# How do you bind the H protein of the glycine cleavage system? A nanobody interface, one mutation at a time

The target is the glycine cleavage system H protein from Levilactobacillus, possibly a single domain of it. H proteins carry the lipoyl group that shuttles intermediates between the enzymes of that system.

The chemical problem is that this site is mixed. Greasy side chains (leucine, isoleucine, valine, proline) lie beside acidic ones (aspartate, glutamate), and some backbone is open to hydrogen bonding. A binder has to cover the grease without stranding polar groups, and it has to answer the negative charge. The binder here is a nanobody, whose three loops (CDR1, CDR2 and CDR3) share that work.

Every structure and outcome below is computed: the effects come from a structure prediction model's interface score, and no experiment has confirmed them.

Target sequence: MIDRLETSADALWLTPQAPGIVRLGFADNGRELVGPVKHLTWQTQTGRVNLGDPFLMVEGTKETIVLRFPLAGRIKQINPDLVAHPEWLDTHNDARDWMVDLDDE

Starting nanobody: EVQLVESGGGLVQAGGSLGLSCSASGLISRNDQLGWYRQAPGKQREFVARIIGDSYKKYADTVKGRFTISRDNAKNTVYLQMNSLKPEDTAVYYCSSLSISNDRYWGQGTLVTVSS

Backbone model:
């Protein structure tokens, strides 16, 4: 299991969604590291978060990684379908591999 | 350790434009928060703009629509384009970085003076 801030940051993509809202999703560096994704465990699903707080454990065939917030903010929503469909993280598809919308208050 | 060096400050007339740059030395991750703060004489330092990654940007309400932050990762440089400048924008502008490990670094500052 890998739980390093640099590795977590490299495994995430960030895109603007609305004024003050950033979307976090799973980047190709993360896919390459964990391999096909088997299981997902949410660490934090709601509320205010700080830089470095954990939000999702991604268990793949090659490795397990803990993803951590790359900025502080308030969770607006999570992707509710990911736990039922961990394999959606195996390919880049903006509609499916997004994880958290964060309000950068 | 990261060192930040601002440049581009100077005197400009109200309504004018000025571009600031900040060169970073040392290790900077593309996901580190890079930004600009400013401090006018006798006032507290205030947030101006922040960029995370290539495209996520946030601005203070007082500068939205006039200022643009950007970065060039190959050059390890962050920029602040300031348009439609007002005398209220007069301040020392500081470049800042916040690492993913919550370590913050500051540049020495560059003075921007906007005359009426």
């Amino acid at each position: 299991m890998i739980d390093r801030l640099e590795t977590s940051a490299d495994a995430l993509w960030l895109t603007p969604q609305a004024p003050g809202i950033v979307r976090l999703g799973f980047a190709d560096n993360g896919r390459e590291l964990v391999g096909p994704v088997k299981h997902l465990t949410w660490q934090t699903q709601t509320g205010r978060v700080n830089l470095g707080d954990p939000f999702l454990m991604v268990e793949g065939t090659k490795e397990t990684i803990v993803l951590r917030f790359p900025l502080a903010g308030r969770i607006k929503q999570i992707n509710p379908d990911l736990v039922a469909h961990p394999e959606w993280l195996d390919t880049h598809n903006d509609a499916r591999d997004w994880m958290v919308d964060l309000d950068d208050e | 350790e990261v060192q930040l060096v601002e440049s581009g400050g100077g005197l400009v007339q109200a309504g004018g434009s000025l571009g600031l740059s900040c060169s970073a030395s040392g290790l900077i991750s593309r996901n580190d928060q890079l930004g600009w703060y400013r401090q006018a004489p006798g006032k507290q330092r205030e947030f101006v703009a922040r960029i995370i990654g290539d495209s996520y940007k946030k601005y203070a309400d007082t500068v939205k629509g006039r200022f643009t932050i950007s970065r060039d990762n190959a050059k390890n440089t962050v920029y602040l384009q300031m348009n439609s400048l007002k005398p209220e924008d007069t301040a020392v502008y500081y470049c800042s970085s916040l690492s993913i490990s919550n370590d913050r670094y500051w540049g020495q500052g560059t003075l921007v003076t906007v005359s009426s």

Numbering simply counts along each chain, so it won't match standard antibody schemes. Each round changes the best design so far, which I'll call the template. The starting nanobody is the first template.

## Arg50Tyr

Binding of the binder after Arg50Tyr is predicted to be worse than that of the template, which stays as it is. Arg50 is in CDR2, where it forms a salt bridge with the target's Asp104. The model gives no reliable placement for Tyr50, so its new contacts are unknown. A likely reason for the drop is charge: tyrosine is neutral and can't pair with an aspartate as arginine does.

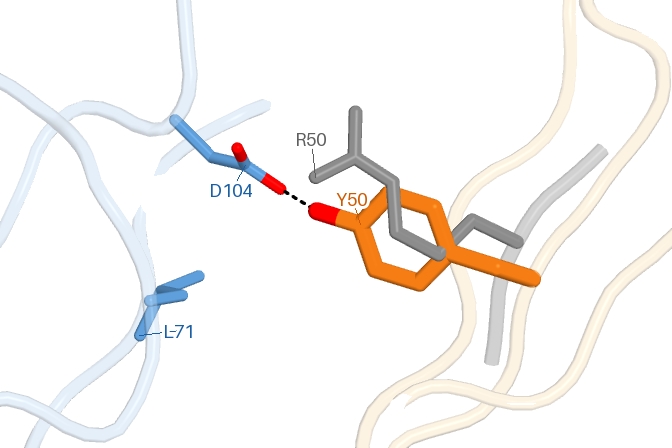
Close-up of Arg50Tyr, with the old side chain in gray, the new one in orange and the target's Leu71 and Asp104 in blue. Throughout, dashed lines are the polar contacts of just the one model drawn; the text goes by what most predictions agree on, which may be fewer bonds.

## Tyr56Met

With Tyr56Met, the binder is predicted to hold the target much less firmly, so the template is unchanged. Tyr56, also in CDR2, lies against the target's Pro16, Val22 and Asp104 and hydrogen-bonds to Asp104. Methionine is greasy too, but it has neither an aromatic ring nor a hydroxyl, which probably matters where grease and acid meet. Its own pose isn't predicted with confidence.

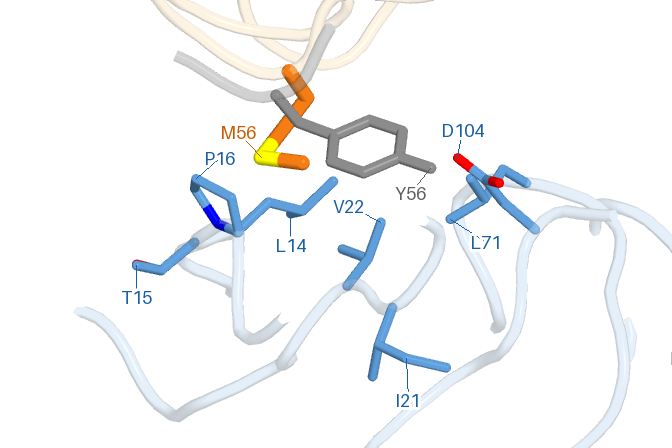
Close-up of Tyr56Met, with the target's Pro16, Val22, Leu71 and Asp104 among the residues drawn.

## Asn31Asp/Ser55Phe/Leu98Ile

Assuming the binder acquires Asn31Asp/Ser55Phe/Leu98Ile, the complex with the target is expected to be far less stable. The template is kept. In it, Asn31 (CDR1) rests on the target's Ala9, Ser55 (CDR2) just grazes Leu14, Thr15 and Pro16, and Leu98 (CDR3) covers Leu51. None of the replacements has a trustworthy pose. Asn31Asp adds negative charge near the target's Asp10, which could hurt, but three mutations arrived together and the blame can't be divided.

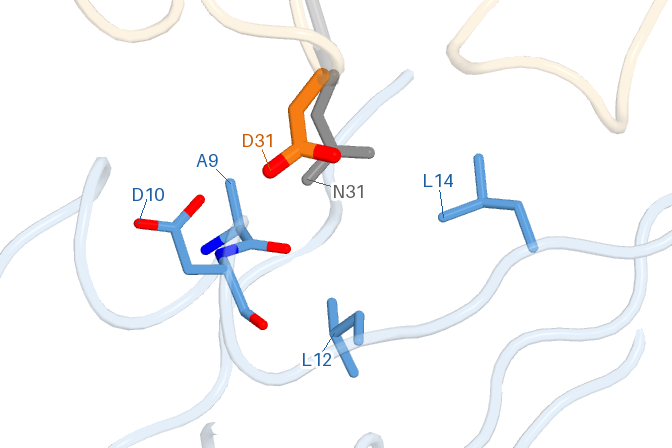
Close-up of Asn31Asp, laid onto the earlier design's pose, with the target's Ala9, Asp10, Leu12 and Leu14.

## Lys58Tyr

Binding of the binder after Lys58Tyr is predicted to be far worse than that of the template, which carries on. Lys58 is in CDR2, and its side chain hydrogen-bonds to the backbone of the target's Asp104 and Glu105. Where Tyr58 would settle is unclear. The swap removes a positive charge next to two acidic residues, a plausible reason for the loss.

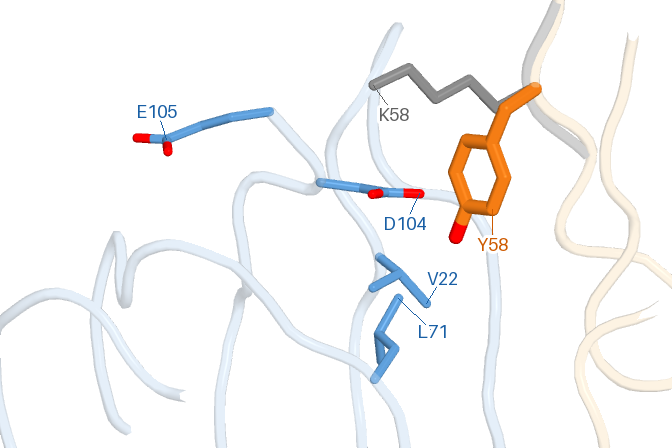
Close-up of Lys58Tyr, laid onto the earlier design's pose, with the target's Val22, Leu71, Asp104 and Glu105.

## Asn31Ile/Gln33Val/Ser55Asp

With Asn31Ile/Gln33Val/Ser55Asp, the binder is predicted to hold the target much less firmly, and the template stands. Asn31 rests on Ala9 of the target. Gln33, also in CDR1, makes only slight contact with Leu51, Pro70 and Leu71, and Ser55 is similarly marginal beside Leu14, Thr15 and Pro16. The model can't place the new side chains dependably. Two polar CDR1 residues become greasy while CDR2 gains a negative charge, and nothing here separates those effects.

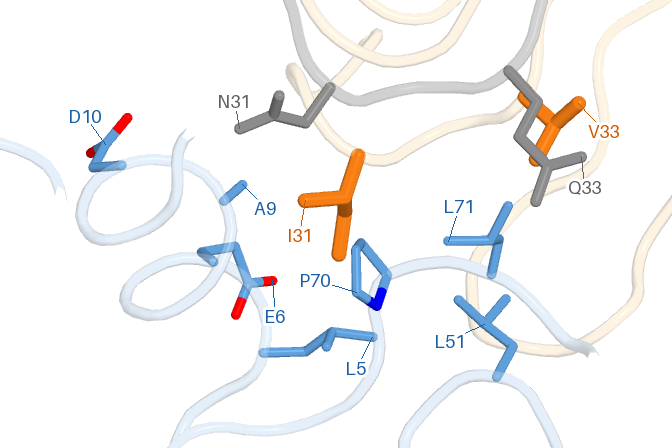
Close-up of Asn31Ile and Gln33Val, with the target's Ala9, Asp10, Leu51, Pro70 and Leu71 among the residues drawn.

## Arg50His/Ser55Trp/Ile100His

Assuming the binder acquires Arg50His/Ser55Trp/Ile100His, the complex with the target is expected to be far less stable, so the template is retained. Arg50 holds its salt bridge with Asp104, Ser55 is peripheral, and Ile100 in CDR3 sits on the target's Leu5, Glu6 and Ala9. All three replacements lack a dependable pose. Histidine is a weaker partner for an acid than arginine and more polar than isoleucine, so either histidine could contribute, as could the bulky tryptophan.

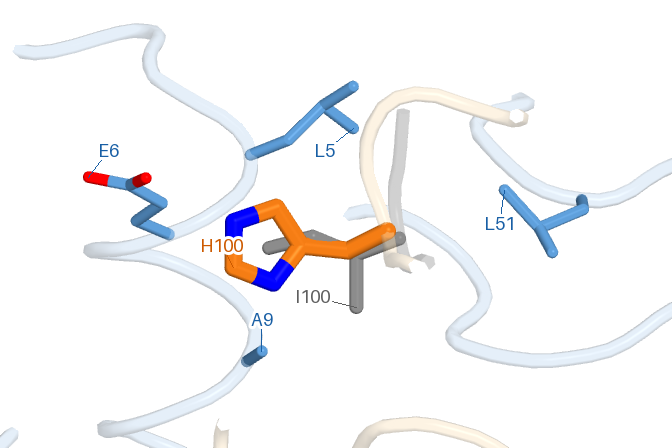
Close-up of Ile100His, laid onto the earlier design's pose, with the target's Leu5, Glu6, Ala9 and Leu51.

## Tyr56Trp/Lys57Ala/Asn102Gly

Binding of the binder after Tyr56Trp/Lys57Ala/Asn102Gly is predicted to be better than that of the template, and this triple mutant becomes the new template. Trp56 keeps Tyr56's contacts with Pro16, Val22 and Asp104, including the hydrogen bond to Asp104, and also reaches Gly20 and Ile21. Position 57 has no steady target contact before or after, and position 102 only skims Leu51 either way. Elsewhere, Asn31 gains a hydrogen bond to the backbone of Leu12. Tryptophan's larger aromatic surface is the likeliest contributor, though the three mutations weren't tested apart.

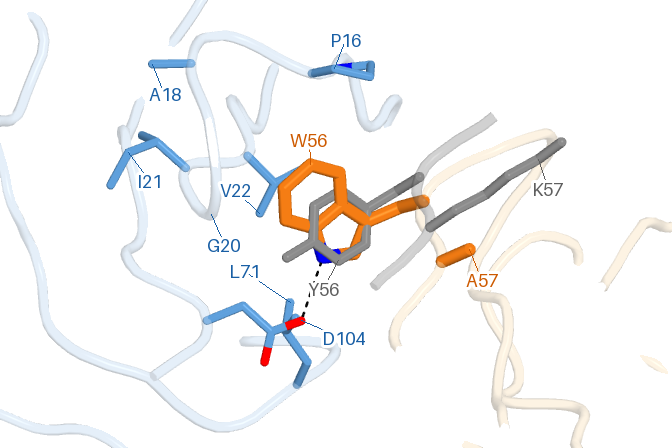
Close-up of Tyr56Trp and Lys57Ala, with the target's Pro16, Gly20, Ile21, Val22 and Asp104 among the residues drawn.

## Ile52Phe/Ile100Glu/Ser101Lys

With Ile52Phe/Ile100Glu/Ser101Lys, the binder is predicted to hold the target much less firmly, and the template remains. In it, Ile52 (CDR2) covers the target's Leu14 and Leu71, Ile100 sits on Leu5, and Ser101 (CDR3) lightly touches Leu5. No replacement is placed with confidence. Ile100Glu puts a negative charge where there was grease, close to the target's Glu6, which looks unfavorable, but the larger Phe52 and the new Lys101 may share the cost.

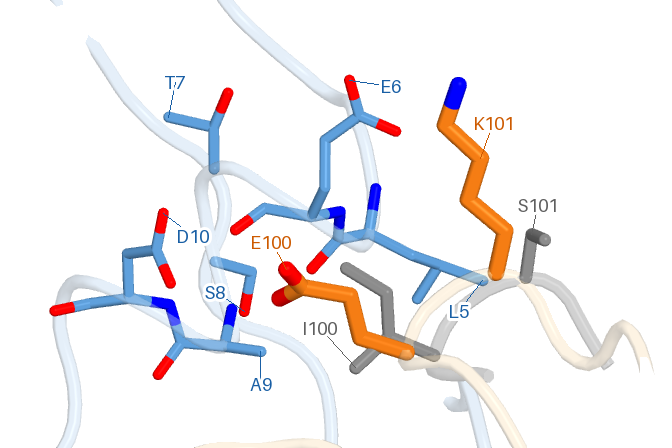
Close-up of Ile100Glu and Ser101Lys, laid onto the earlier design's pose, with the target's Leu5, Glu6, Ala9 and Asp10 among the residues drawn.

## Gln33Ile

Assuming the binder acquires Gln33Ile, the complex with the target is expected to be far less stable. The template doesn't change. Its Gln33 side chain hydrogen-bonds to the backbone of the target's Pro70. Isoleucine can't form that bond, which probably leaves a polar group on the target unsatisfied. The model offers no firm position for Ile33.

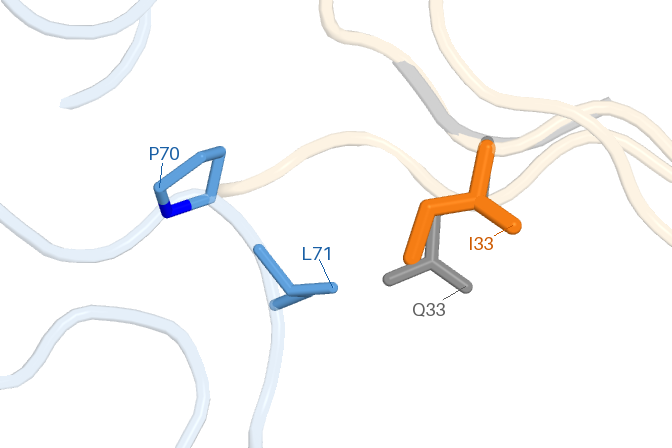
Close-up of Gln33Ile, laid onto the earlier design's pose, with the target's Pro70 and Leu71.

## Trp56Lys

Binding of the binder after Trp56Lys is predicted to be far worse than that of the template, which is kept. Trp56 spreads over Pro16, Gly20, Ile21 and Val22 and hydrogen-bonds to Asp104. Lysine has the right charge for Asp104 but no aromatic surface for the greasy neighbors, and that seems to be the poorer bargain. Its actual contacts can't be read, because its pose is uncertain.

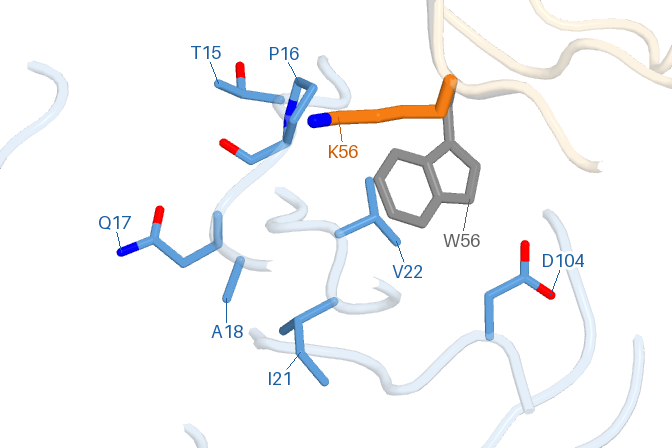
Close-up of Trp56Lys, laid onto the earlier design's pose, with the target's Pro16, Ile21, Val22 and Asp104 among the residues drawn.

## Trp56Met

With Trp56Met, the binder is predicted to hold the target much less firmly, so the template persists. The contacts at stake are the same: Pro16, Gly20, Ile21, Val22 and the hydrogen bond to Asp104. Methionine is greasy but not aromatic, and its side chain has no group to donate to an acid. Either lack could explain the loss. Met56 has no well-defined position.

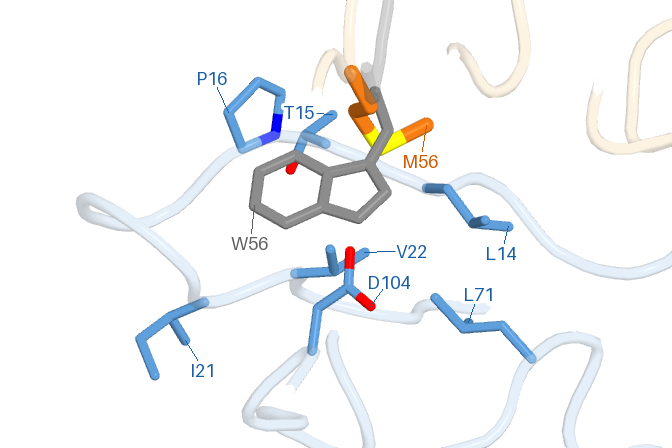
Close-up of Trp56Met, with the target's Pro16, Ile21, Val22 and Asp104 among the residues drawn.

## Ile52Val

Assuming the binder acquires Ile52Val, the complex with the target is expected to be more stable, and the mutant becomes the new template. Ile52 touches Leu14 and Leu71, while the smaller Val52 keeps only Leu14. The contacts therefore don't explain the gain. All they show is that a slimmer greasy residue is tolerated here.

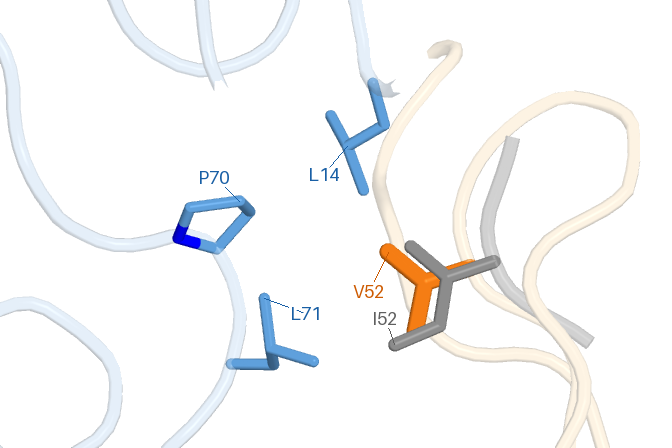
Close-up of Ile52Val, with the target's Leu14, Pro70 and Leu71.

## Ser101Ala

Binding of the binder after Ser101Ala is predicted to be on par with that of the template, which is left as it was. Ser101 leans on the target's Leu5, and Ala101 only brushes it. Both side chains are small, so little probably changes in substance.

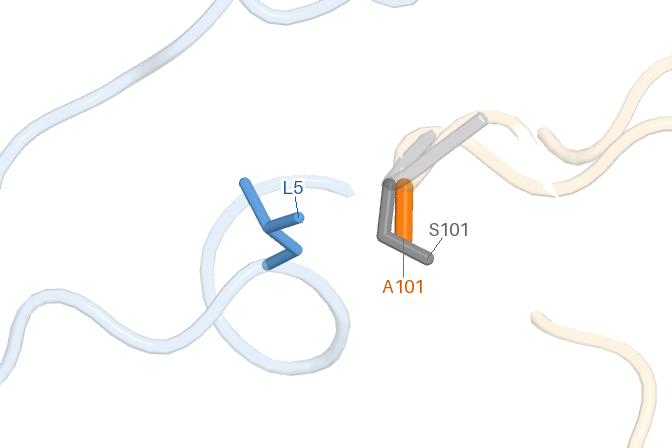
Close-up of Ser101Ala, with the target's Leu5.

## Gln33Ala

With Gln33Ala, the binder is predicted to hold the target much less firmly, and the template is not replaced. Gln33's hydrogen bond to the backbone of Pro70 is again what's at risk. Alanine is too short and nonpolar to make it, a reason that would also suit isoleucine at this position. No clear pose emerges for Ala33.

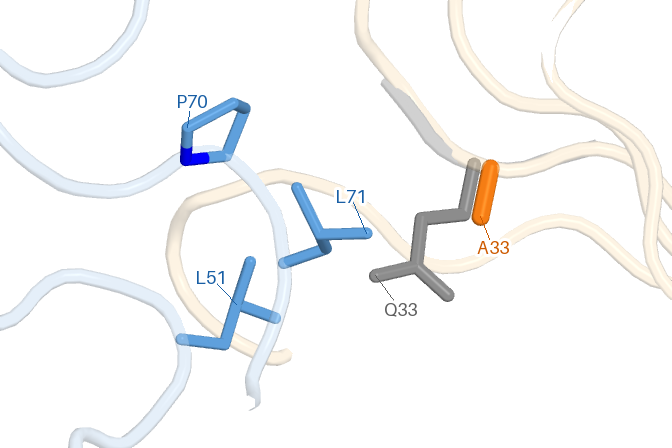
Close-up of Gln33Ala, with the target's Leu51, Pro70 and Leu71.

## Ser29Lys

Assuming the binder acquires Ser29Lys, the complex with the target is expected to be more stable, so this mutant is the new template. Ser29, in CDR1, has only fleeting contact with Glu6, Ala9 and Asp10 of the target. Lys29 settles against all three and forms a salt bridge with Asp10. A long, positive side chain beside two acids is a sensible match.

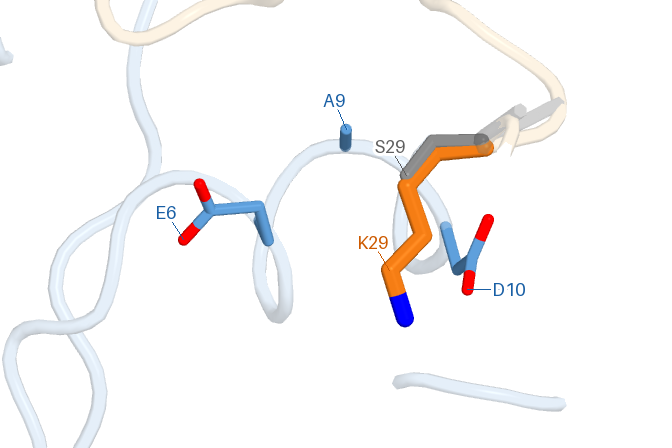
Close-up of Ser29Lys, with the target's Glu6, Ala9 and Asp10.

## Lys29Asn

Binding of the binder after Lys29Asn is predicted to be far worse than that of the template, which holds its place. Asn29 still hydrogen-bonds to Asp10, but the salt bridge and the packing are gone. Other contacts go too: the hydrogen bond from Arg30's backbone to Asp10, Asn31's bond to the backbone of Leu12, and Lys58's salt bridge with Asp104. Ile100 picks up Glu6 in exchange. Losing the positive charge probably matters, though the wider rearrangement makes its share hard to judge.

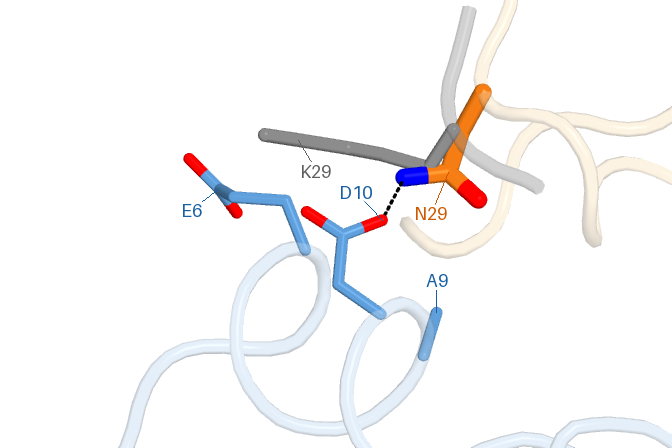
Close-up of Lys29Asn, with the target's Glu6, Ala9 and Asp10.

## The final design

The best design overall is the template from the Ser29Lys round. It combines Ser29Lys, Ile52Val, Tyr56Trp, Lys57Ala and Asn102Gly, and is predicted to bind far better than the starting nanobody, with a confidently modelled interface.

Final nanobody: EVQLVESGGGLVQAGGSLGLSCSASGLIKRNDQLGWYRQAPGKQREFVARIVGDSWAKYADTVKGRFTISRDNAKNTVYLQMNSLKPEDTAVYYCSSLSISGDRYWGQGTLVTVSS

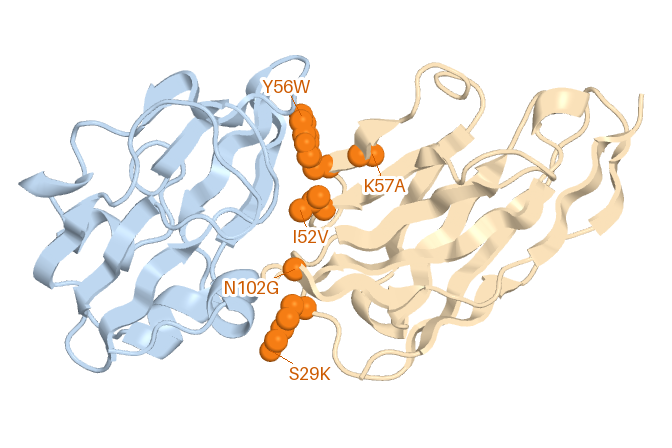
The whole final complex, with the target in pale blue, the binder in pale orange and the side chains that differ from the start as orange spheres.

## What this target wants from a binder

The predictions favor positive charge facing the target's acids. Arg50 and Lys58 both pair with Asp104, and Lys29 pairs with Asp10. Replacing Lys58 with tyrosine or Lys29 with asparagine costs a lot. Arg50Tyr costs less, and Arg50His was only seen in company.

They favor a large aromatic at position 56 that can also hydrogen-bond to Asp104. Methionine fails there against both templates, and so does lysine. Tryptophan looks better than tyrosine, with the caveat that it arrived alongside two other mutations.

They favor keeping glutamine at 33, where its side chain meets the backbone of Pro70. Isoleucine and alanine each fail alone, and valine fails in a group.

At 52, a modest greasy residue such as valine suits Leu14. Phenylalanine was tested only in a losing trio. At 100, isoleucine covers a greasy patch around Leu5, Ala9 and Pro70, and the polar histidine and glutamate both appear in losing groups, so caution is reasonable but not proof. The same doubt covers changes at Asn31, Ser55 and Leu98.

Position 101 looks forgiving between serine and alanine. That comparison predates Lys29, however, and in the final model Ser101 also hydrogen-bonds to Glu6.

In short, the predictions favor answering the acids with lysine or arginine, covering the grease with an aromatic and compact aliphatics, and keeping the polar side chain that satisfies exposed backbone.